# Exploring a minibinder against PilM

The target is the type IV pilus assembly protein PilM from Clostridium.

Target sequence: MDFSKVKDLMNVDISDLKNKIRNKPIEKKPVKKKELNRKVVSFDFGSDTTKVVVGKYYKDQLEIERLITAKTPVDAVGDGNILNQDVMTVFLEQLLNNNKINIKDAICTNNSTSVINREVVIPAVQEDELSTVVKYEIQQYLPINMDDYVIQQSILDRFQVESKLKFKTLVITYPEKLAMKYYKLLTNSNLKPLALDISYNSLNKLVNYSNKVNDEAYSTEETLAFIDMGASTLSVSIYKDGKFEFTRLIKSGGANIDGALSRAMGISLEVAEDIKKNKGDLSVSSDNEDSSNRIIRDVVDEWIMELERIIQFYRNKKVGNSIDKIFLYGGSSNLKGIERYIFNKFSIPTSKVRTMGNVNLNLKIATETIEQYLNVIGSIIRL

Starting binder sequence: SAKEAFQELAQRASRLSRREVRRRARRIYREYRARGYEVEDLQFILWAAFSLQGFYFYFDFDDDD

The two are predicted to dock like this:
């Protein structure tokens, strides 16, 4: 469909479109289908560590059998981008062999600032026109070549403005070359790619499925922020009444701390990471902290500045918006004192995720906790 | 194009049975194979179209189908 046809659709009186849509047969609920009744393996190929889950989602039961962490090869992944395809292929083959993973049905979830999501409002259109109208609207916001992206959309809400029916639509643009790199990574290792997911969508599925965090059910009208504190990025996802509101990425993470320490102290990234994990403590008074802790705090303070901008953006979207609780997960949530530090900056109760509701763990997984695996666990959930 | 055809099917998939989705996907696959698309390209296009919709499928693109 060319752009002149799209413009014509955009100028049509919504009352006429609404009548055409209302006169269509009501979309029947999908017939409940037998879900895949076998184990899958899911991967989160992070810049520092790769997280792996072996589990099953069947008849609304989420069972986790294995949680595996492996060190990602240095410089092989950055900001969710595969920087060295050959190294990652060898790594994945070794990971599968060393852990005796014979399951072939595979899922990936990742997070990247190259993935763009936007909420757009469009006039109500027939389903076969939805993709074209969405592409037209996205071009008003983003000067991108649509052929370079996988573009998907979902309708979040249907509402009326002055008798005109509108759709509120979440639009996701995923770089096609990046999707191909993940696809090839799986197929080159003789895995069967089932899905590529985005880490915030994996989290959305888990939050909706669980209905509880840290043994507390979501309160009515409560707004929760979940912060994935990863190596390359921080991902902020906001939920009101357990329903997804929006997400934003901060292009900084634990690797930025490691880099700052490495440069300032003349040490390797491996030594810097060890110092961060073993000597970093945000509860120490800035008057009495050593130079390494000051470097760590300086990077965290940059995260705080970006978090403040995201919080203000959310408050500005609608009168009365606020954030009632912050939940931290991901590797950098293990920085000593981070929960209190964020609380002191924002006056918002802040805690690390300890449990999520309805996640059935195998008893023999006792040495790993789930807070580093939320995205890869959520990626297994299929709607 | 193949990309557009699979994206349109993926958009409708929540309202179709898994059997019907597979049947339509096979029809699209055969059509574009006949137009000269390579197997791996069609498999990737299909996978990308369905991934972010919350469905996961795997398709056996057997020549006998």
């Amino acid at each position: 469909m060319d752009f002149s046809k799209v413009k014509d659709l955009m100028n049509v009186d919504i009352s006429d479109l609404k009548n055409k849509i209302r006169n269509k047969p009501i979309e029947k609920k999908p017939v409940k289908k037998k879900e895949l009744n076998r184990k899958v393996v899911s991967f989160d190929f992070g810049s520092d560590t790769t997280k792996v889950v072996v589990g099953k989602y069947y008849k609304d039961q989420l069972e986790i059998e294995r949680l595996i962490t492996a060190k990602t090869p240095v410089d092989a992944v950055g900001d969710g981008n595969i920087l060295n395809q050959d190294v990652m292929t060898v790594f994945l083959e070794q990971l599968l062999n060393n852990n005796k993973i014979n399951i072939k049905d595979a899922i990936c979830t990742n997070n990247s600032t190259s993935v763009i999501n936007r909420e757009v409002v469009i006039p109500a259109v027939q389903e076969d026109e939805l993709s074209t109208v969405v592409k037209y609207e996205i071009q008003q916001y983003l000067p991108i070549n649509m052929d370079d992206y996988v573009i998907q959309q979902s309708i979040l809400d249907r509402f009326q403005v002055e008798s005109k029916l509108k759709f509120k639509t979440l639009v996701i643009t995923y770089p096609e070359k990046l999707a191909m790199k993940y696809y090839k990574l799986l197929t080159n290792s003789n895995l069967k790619p089932l899905a590529l997911d985005i880490s915030y969508n994996s989290l959305n599925k888990l939050v909706n499925y669980s209905n509880k965090v840290n043994d507390e059910a979501y309160s009515t009208e409560e707004t929760l922020a979940f912060i994935d504190m990863g190596a390359s990025t921080l991902s902020v996802s906001i939920y009101k009444d357990g329903k997804f509101e929006f997400t934003r990425l901060i292009k900084s993470g634990g690797a930025n701390i490691d880099g700052a320490l490495s440069r300032a102290m003349g040490i390797s990234l491996e030594v810097a990471e060890d110092i961060k994990k073993n000597k970093g403590d945000l509860s120490v008074s800035s008057d009495n902290e050593d130079s390494s802790n000051r470097i760590i705090r300086d990077v965290v303070d940059e995260w705080i500045m970006e978090l403040e901008r995201i919080i203000q953006f959310y408050r500005n979207k609608k009168v009365g918006n606020s954030i009632d609780k912050i939940f931290l997960y991901g590797g950098s949530s293990n920085l000593k004192g981070i929960e209190r530090y964020i609380f002191n900056k924002f006056s918002i109760p802040t805690s690390k995720v300890r449990t999520m509701g309805n996640v059935n763990l195998n008893l023999k997984i006792a040495t790993e906790t789930i807070e580093q695996y939320l995205n890869v666990i959520g990626s297994i959930i299929r709607l | 194009s193949a990309k557009e055809a699979f994206q349109e099917l993926a958009q409708r998939a929540s309202r179709l049975s898994r059997r019907e989705v597979r049947r339509r996907a096979r029809r699209i696959y055969r059509e574009y194979r006949a137009r000269g698309y390579e197997v791996e390209d069609l498999q990737f296009i299909l996978w990308a179209a369905f991934s972010l919709q919350g469905f996961y499928f795997y398709f056996d693109f057997d020549d006998d189908d």

All structures and effects on binding here are computed predictions, not measurements.

## Q43→K + F55→Y

Binder Q43, in helix 3, only grazes target Y183, and loop residue F55 grazes target R382. What do lysine and tyrosine do there?

Computed binding goes up, and this mutant becomes the current lead. K43 stays peripheral, while Y55 rests against target K33 and binder L52 gains a backbone hydrogen bond with target L196. A better-seated loop may be the reason, though neither change is tested alone.

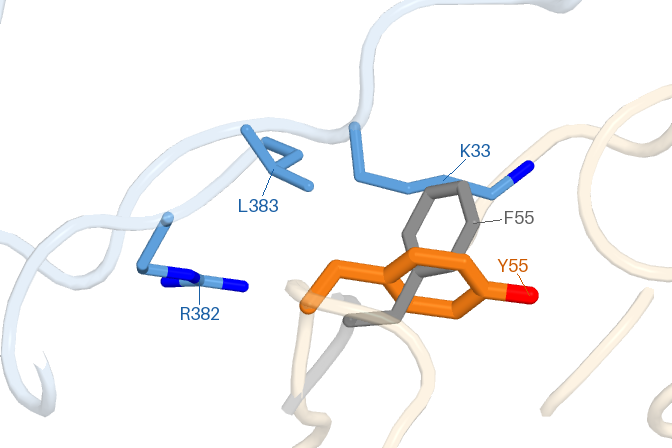
F55→Y near target K33, R382 and L383, with the old side chain gray, the new one orange and target residues blue. The close-ups each come from a single predicted structure, whose polar contacts are dashed; some don't hold up in repeat predictions, and the text doesn't count them.

## K3→R + L52→R + Y56→Q

K3, in helix 1, pairs with target E176 and hydrogen-bonds to the target backbone. L52, in helix 3, lies against target Y174, L196 and I198, and loop residue Y56 against target L36, I107 and L194. Can arginines and a glutamine take over?

The mutant ranks far worse, with no reliable placement on PilM. Putting charged or polar groups on largely nonpolar surfaces is a plausible cause.

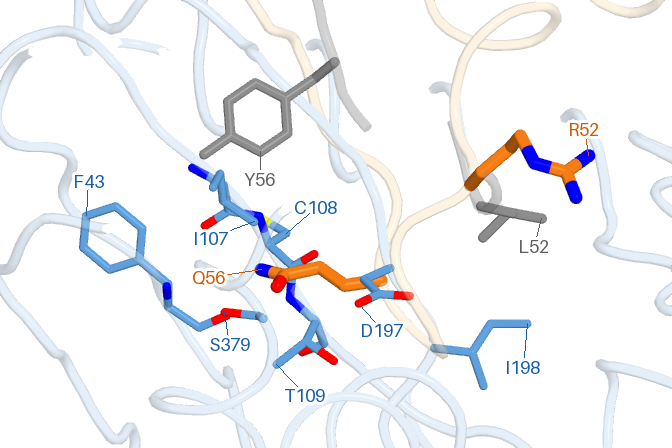
L52→R + Y56→Q laid onto the earlier pose, near target I107, D197 and I198.

## Y55→W + Y56→I

In the binder's loop, Y55 leans on target K33, while Y56 reaches target L36, I107, L194, A195 and R382. How does a different pair of side chains fare?

The pair is predicted to be deleterious. W55 still meets target K33, but I56 loses target I107 and A195 and the backbone hydrogen bond to R382. Isoleucine is probably too short to replace the ring.

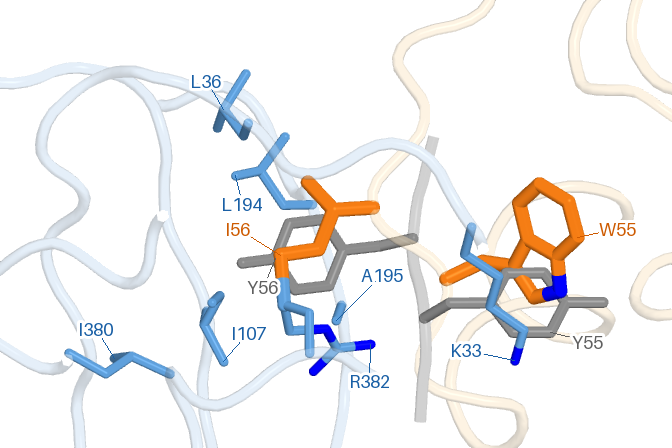
Y55→W + Y56→I among target K33, L36, I107, L194 and R382.

## K43→Q + L52→F + Q53→E

Along helix 3, K43 skims target Y183, L52 nestles against target Y174 and I198, and Q53 hydrogen-bonds to target Q152. What follows from restoring Q43 while adding a ring and an acid?

Computed binding drops sharply, and the bound arrangement is uncertain. Phenylalanine may crowd the leucine's site, and glutamate may sit poorly near target D197, but the effects cannot be separated.

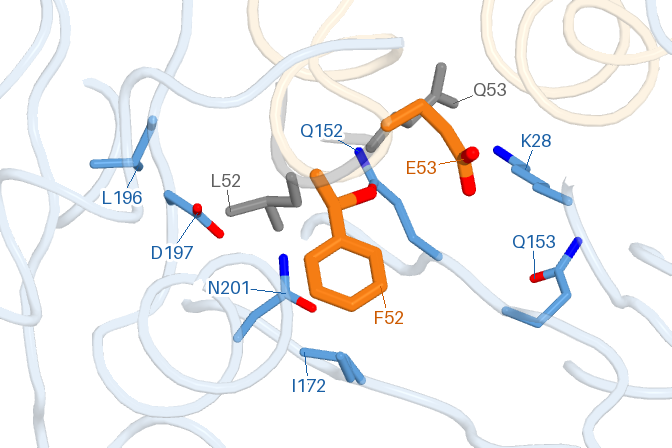
L52→F + Q53→E with target Q152, Q153, L196 and D197.

## S51→Y + F57→Y

S51, in helix 3, hydrogen-bonds to the backbone of target L196, and loop residue F57 touches target K33. What if both become tyrosine?

This mutant ranks worse. Y57 keeps the old contact, but Y51 leaves target L196 for V150, Q152 and Y174, and binder Q53 loses its hold on target Q152. The site seems to suit a small side chain that can bond to the target backbone.

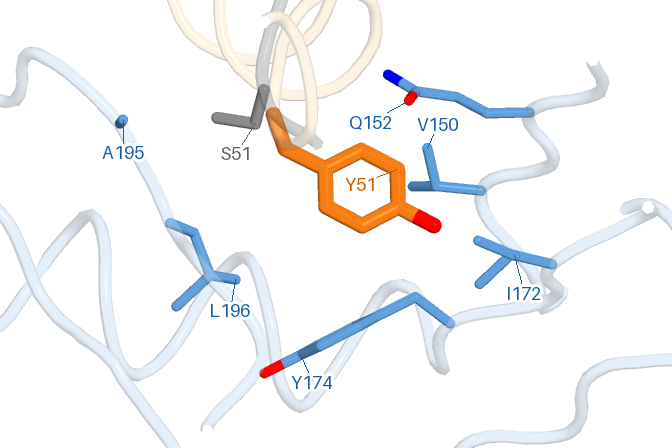
S51→Y beside target V150, Q152, Y174 and L196.

## S14→I + L16→Q + K43→L

S14 in helix 1 and L16 in the next loop brush target V31 and K33, as K43 does target Y183. How much do such light contacts matter?

The changes are predicted to be very harmful, and no dependable pose emerges. The old contacts do not explain so large a loss.

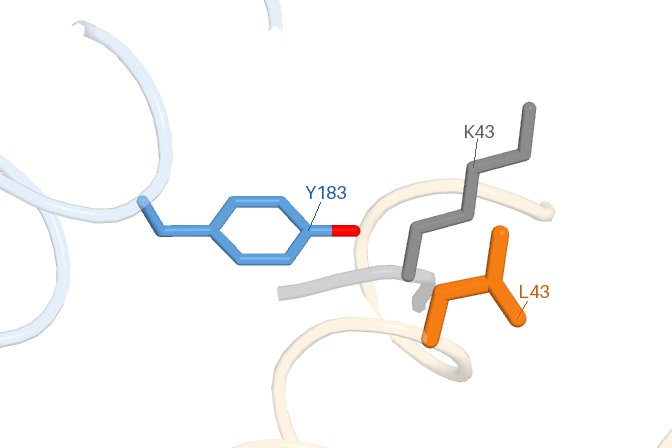
K43→L next to target Y183.

## K3→H + K43→R + F57→A

Binder K3 forms a salt bridge with target E176 and hydrogen-bonds to the backbone of target D147 and Y149. K43 lies at the edge of target Y183, and F57 meets target K33. Where does replacing all three lead?

Computed binding goes down, despite new hydrogen bonds such as that between the backbones of A57 and target L194. R43 remains peripheral, and H3 has only a hydrogen bond to target E176. Losing lysine's reach and charge at position 3 may outweigh the gains.

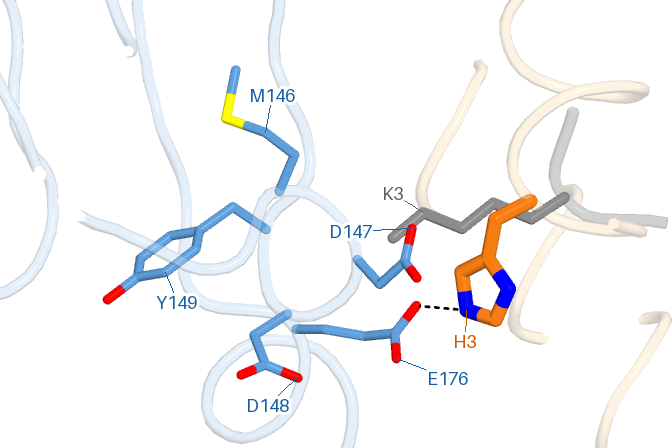
K3→H with target D147, Y149 and E176.

## L52→I + Q53→D

Binder L52 contacts target Q152, Y174, L196, D197 and I198, and Q53 bonds to target Q152. Does a leucine isomer, joined by a short acid, make a difference?

The mutant ranks worse than the current lead. I52 retains only target Q152 and I198, and D53 gives up its hydrogen bond and merely skims target L383. Isoleucine branches closer to the backbone, so shape may matter here as well as hydrophobicity.

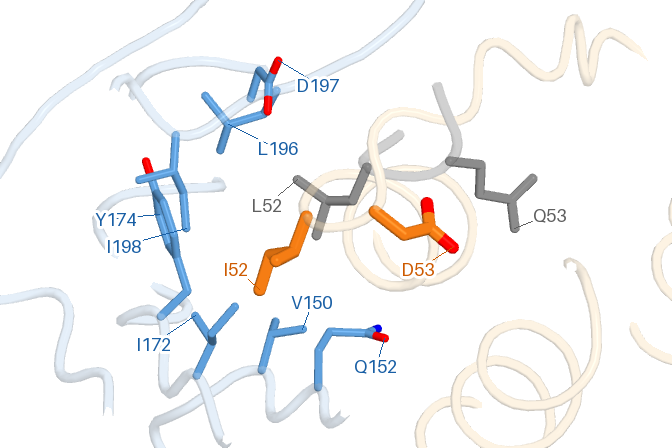
L52→I + Q53→D near target Q152, Y174, L196 and I198.

## L52→E + Q53→H + F57→Q

Binder L52 covers the patch around target Y174 and I198, Q53 engages target Q152, and F57 rests on target K33. How does a more polar set compare?

It is predicted to be harmful. The binder adopts a different pose, with E52 touching target Q152 and hydrogen-bonding to Q153, while H53 and Q57 make little contact. A carboxylate is costly to bury, which may explain why it leaves the leucine's patch.

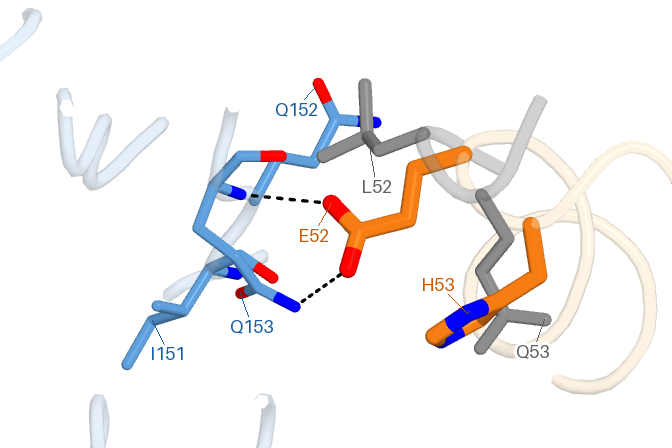
L52→E + Q53→H near target I151, Q152 and Q153, with the old binder laid onto the new pose.

## R18→D + A48→L

R18, in helix 2, has no consistent target partner, and A48, in helix 3, touches target V150. What comes of reversing one charge and enlarging the alanine?

Computed binding rises, making this the current lead. D18 forms salt bridges with target K33 and R382 and a hydrogen bond to the K34 backbone. L48 reaches beyond target V150 to E176 and A179. Complementary charge and fuller packing could both contribute.

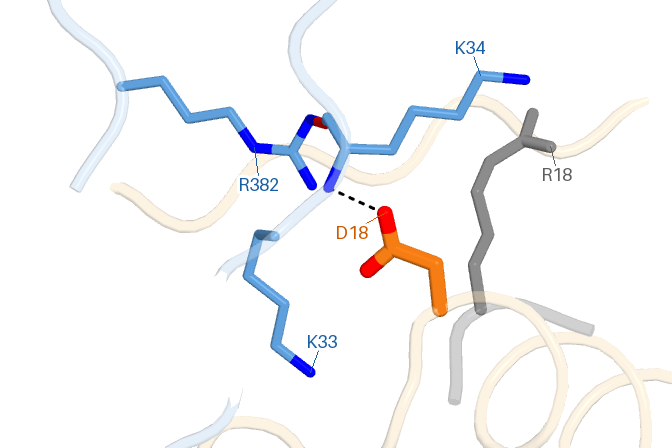
R18→D with target K33, K34 and R382.

## E40→L + L48→R

In helix 3, E40 hydrogen-bonds to target Y183, and L48 lies against target V150, E176 and A179. What happens with leucine at 40 and arginine at 48?

The pair is predicted to be strongly deleterious, and the binder cannot be placed with confidence. Despite nearby target E176, arginine may fit badly between target V150 and A179. Leucine also cannot make E40's side-chain hydrogen bond.

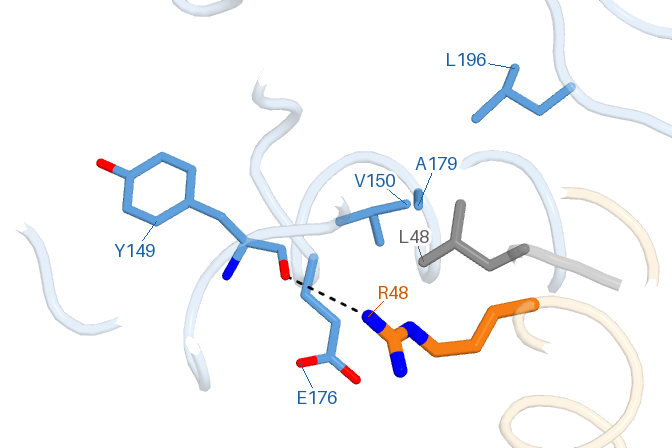
L48→R among target V150, E176, A179 and L196.

## R15→K + L16→F + Q53→A

R15, in helix 1, touches target K28 and pairs with target E127. The L16 backbone hydrogen-bonds to target K33, and Q53 to target Q152. How do lysine, phenylalanine and alanine perform?

Together they are predicted to be beneficial, and all three enter the current lead. K15 keeps the salt bridge and lies against target E127, while F16 and A53 scarcely reach the target. Binder Q7 gains contact with target V150. The contacts do not clearly explain the gain, but Q53's hydrogen bond appears dispensable.

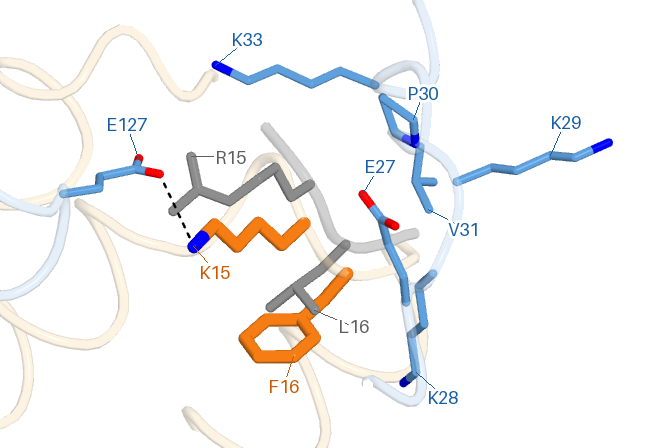
R15→K + L16→F near target K28, V31, K33 and E127.

## V39→P

V39, early in helix 3, makes no lasting contact with PilM. What does proline do here?

The change is predicted to be neutral and is not kept. P39 also has no steady partner. Proline is often tolerated in a helix's first turn, which may be why it costs nothing apparent.

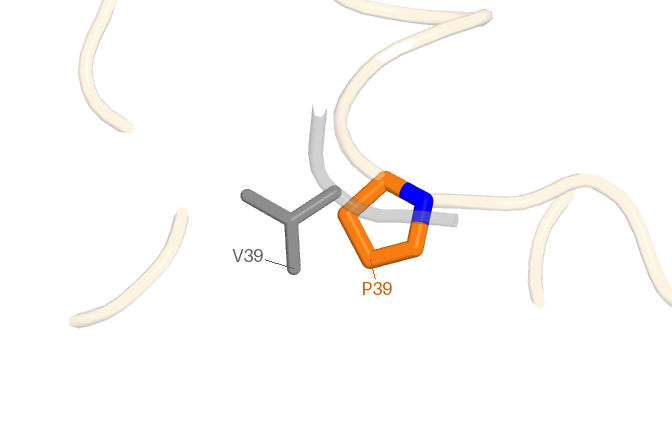
V39→P, with no target residue close enough to be drawn.

## S14→F + K43→E + F44→R

Binder S14 shares a backbone hydrogen bond with target V31, and K43 grazes target Y183. F44, in helix 3, spreads over target E176, A179, M180 and Y183. What is the effect of changing these together?

Computed binding falls steeply. F14 keeps the backbone bond and adds target E127, and E43 stays marginal. R44 holds only target M180 and Y183, and binder E40 loses its bond to Y183. Poorer coverage of this target helix may contribute, though no change is isolated.

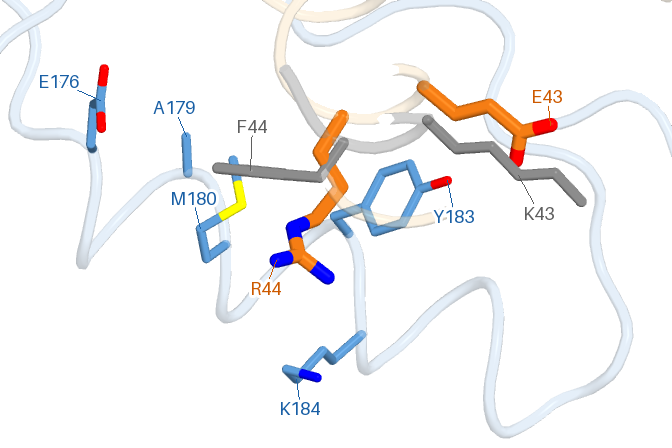
K43→E + F44→R beside target E176, A179, M180 and Y183.

## D18→R + F44→E + W47→F

Binder D18 bonds to the backbone of target K34, and F44 covers the target helix around M180. W47, also in helix 3, spans target A179, Y183, P193, A195 and L196. How do a charge reversal, an acid and a smaller ring add up?

The mutant ranks about the same, so the current lead stays. In a shifted pose, R18 pairs with target D60, though it also approaches positively charged target R382. E44 pairs with target K184, and F47 keeps most of tryptophan's partners. The new salt bridges may offset hydrogen bonds lost by binder K3 and E40.

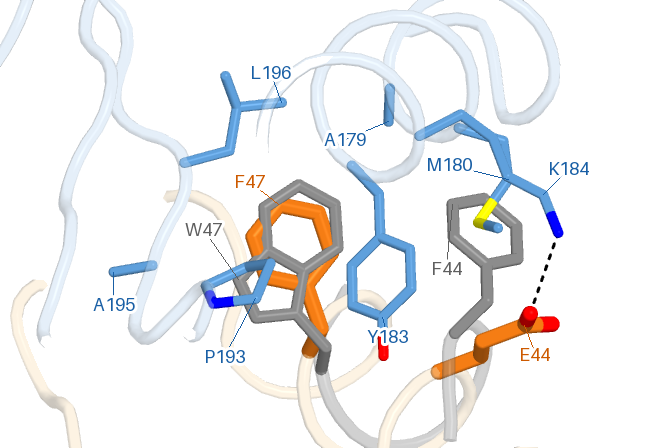
F44→E + W47→F with target M180, Y183, K184, P193 and L196.

## Q11→N

Q11, in helix 1, makes only glancing contact with target E127, S131, Q152 and Q153. Does shortening it by one carbon matter?

The change is predicted to be helpful and joins the current lead. N11 hydrogen-bonds to target Q152, probably because the shorter side chain positions its amide better.

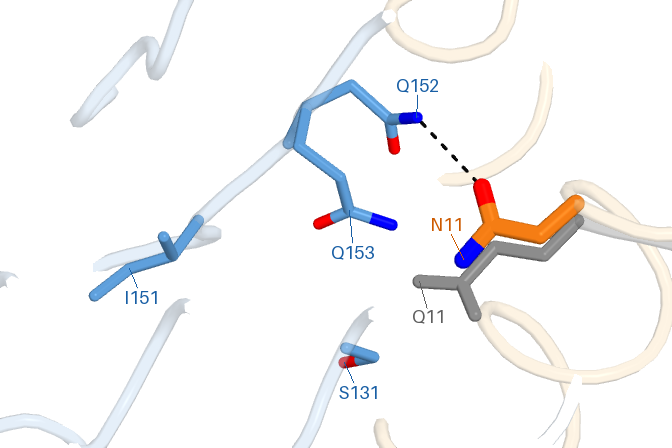
Q11→N near target S131, I151, Q152 and Q153.

## The resulting design

The Q11→N mutant is the best overall and ranks far better than the start in predicted binding. It carries Q11→N + R15→K + L16→F + R18→D + Q43→K + A48→L + Q53→A + F55→Y.

Final sequence: SAKEAFQELANRASKFSDREVRRRARRIYREYRARGYEVEDLKFILWLAFSLAGYYFYFDFDDDD

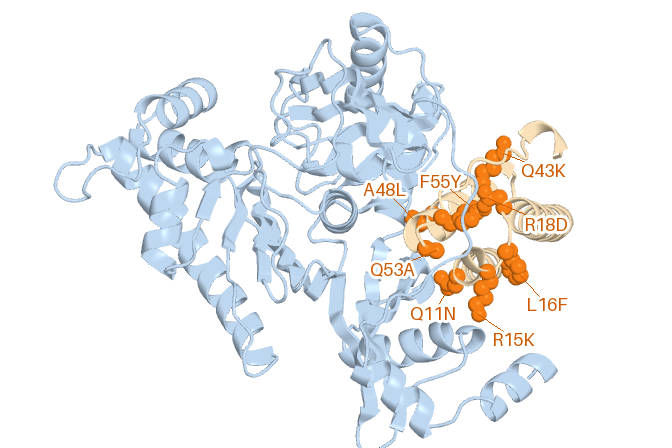
The final complex, with the target pale blue, the binder pale orange and side chains that differ from the start as orange spheres.

## What PilM wants from a binder

The predictions favor a nonpolar face on binder helix 3, with F44 and W47 around target A179 and Y183, and leucines at 48 and 52 near target V150. Small S51 bonds to the backbone of target L196, and aromatic Y56 extends the interface to target I107 and L194.

Around this core, they favor matched polar groups: binder K3 with target E176, N11 with target Q152, K15 with target E127, D18 by target K34, and E40 with target Y183.

They disfavor mutants with charge at 48 or 52, isoleucine or phenylalanine at 52, bulk at 51, or no ring at 56. Positions 18, 44 and 47 can accept a joint alternative with a shifted pose. Because most changes come in groups, these preferences are inferences, and only asparagine at 11 shows a predicted benefit on its own.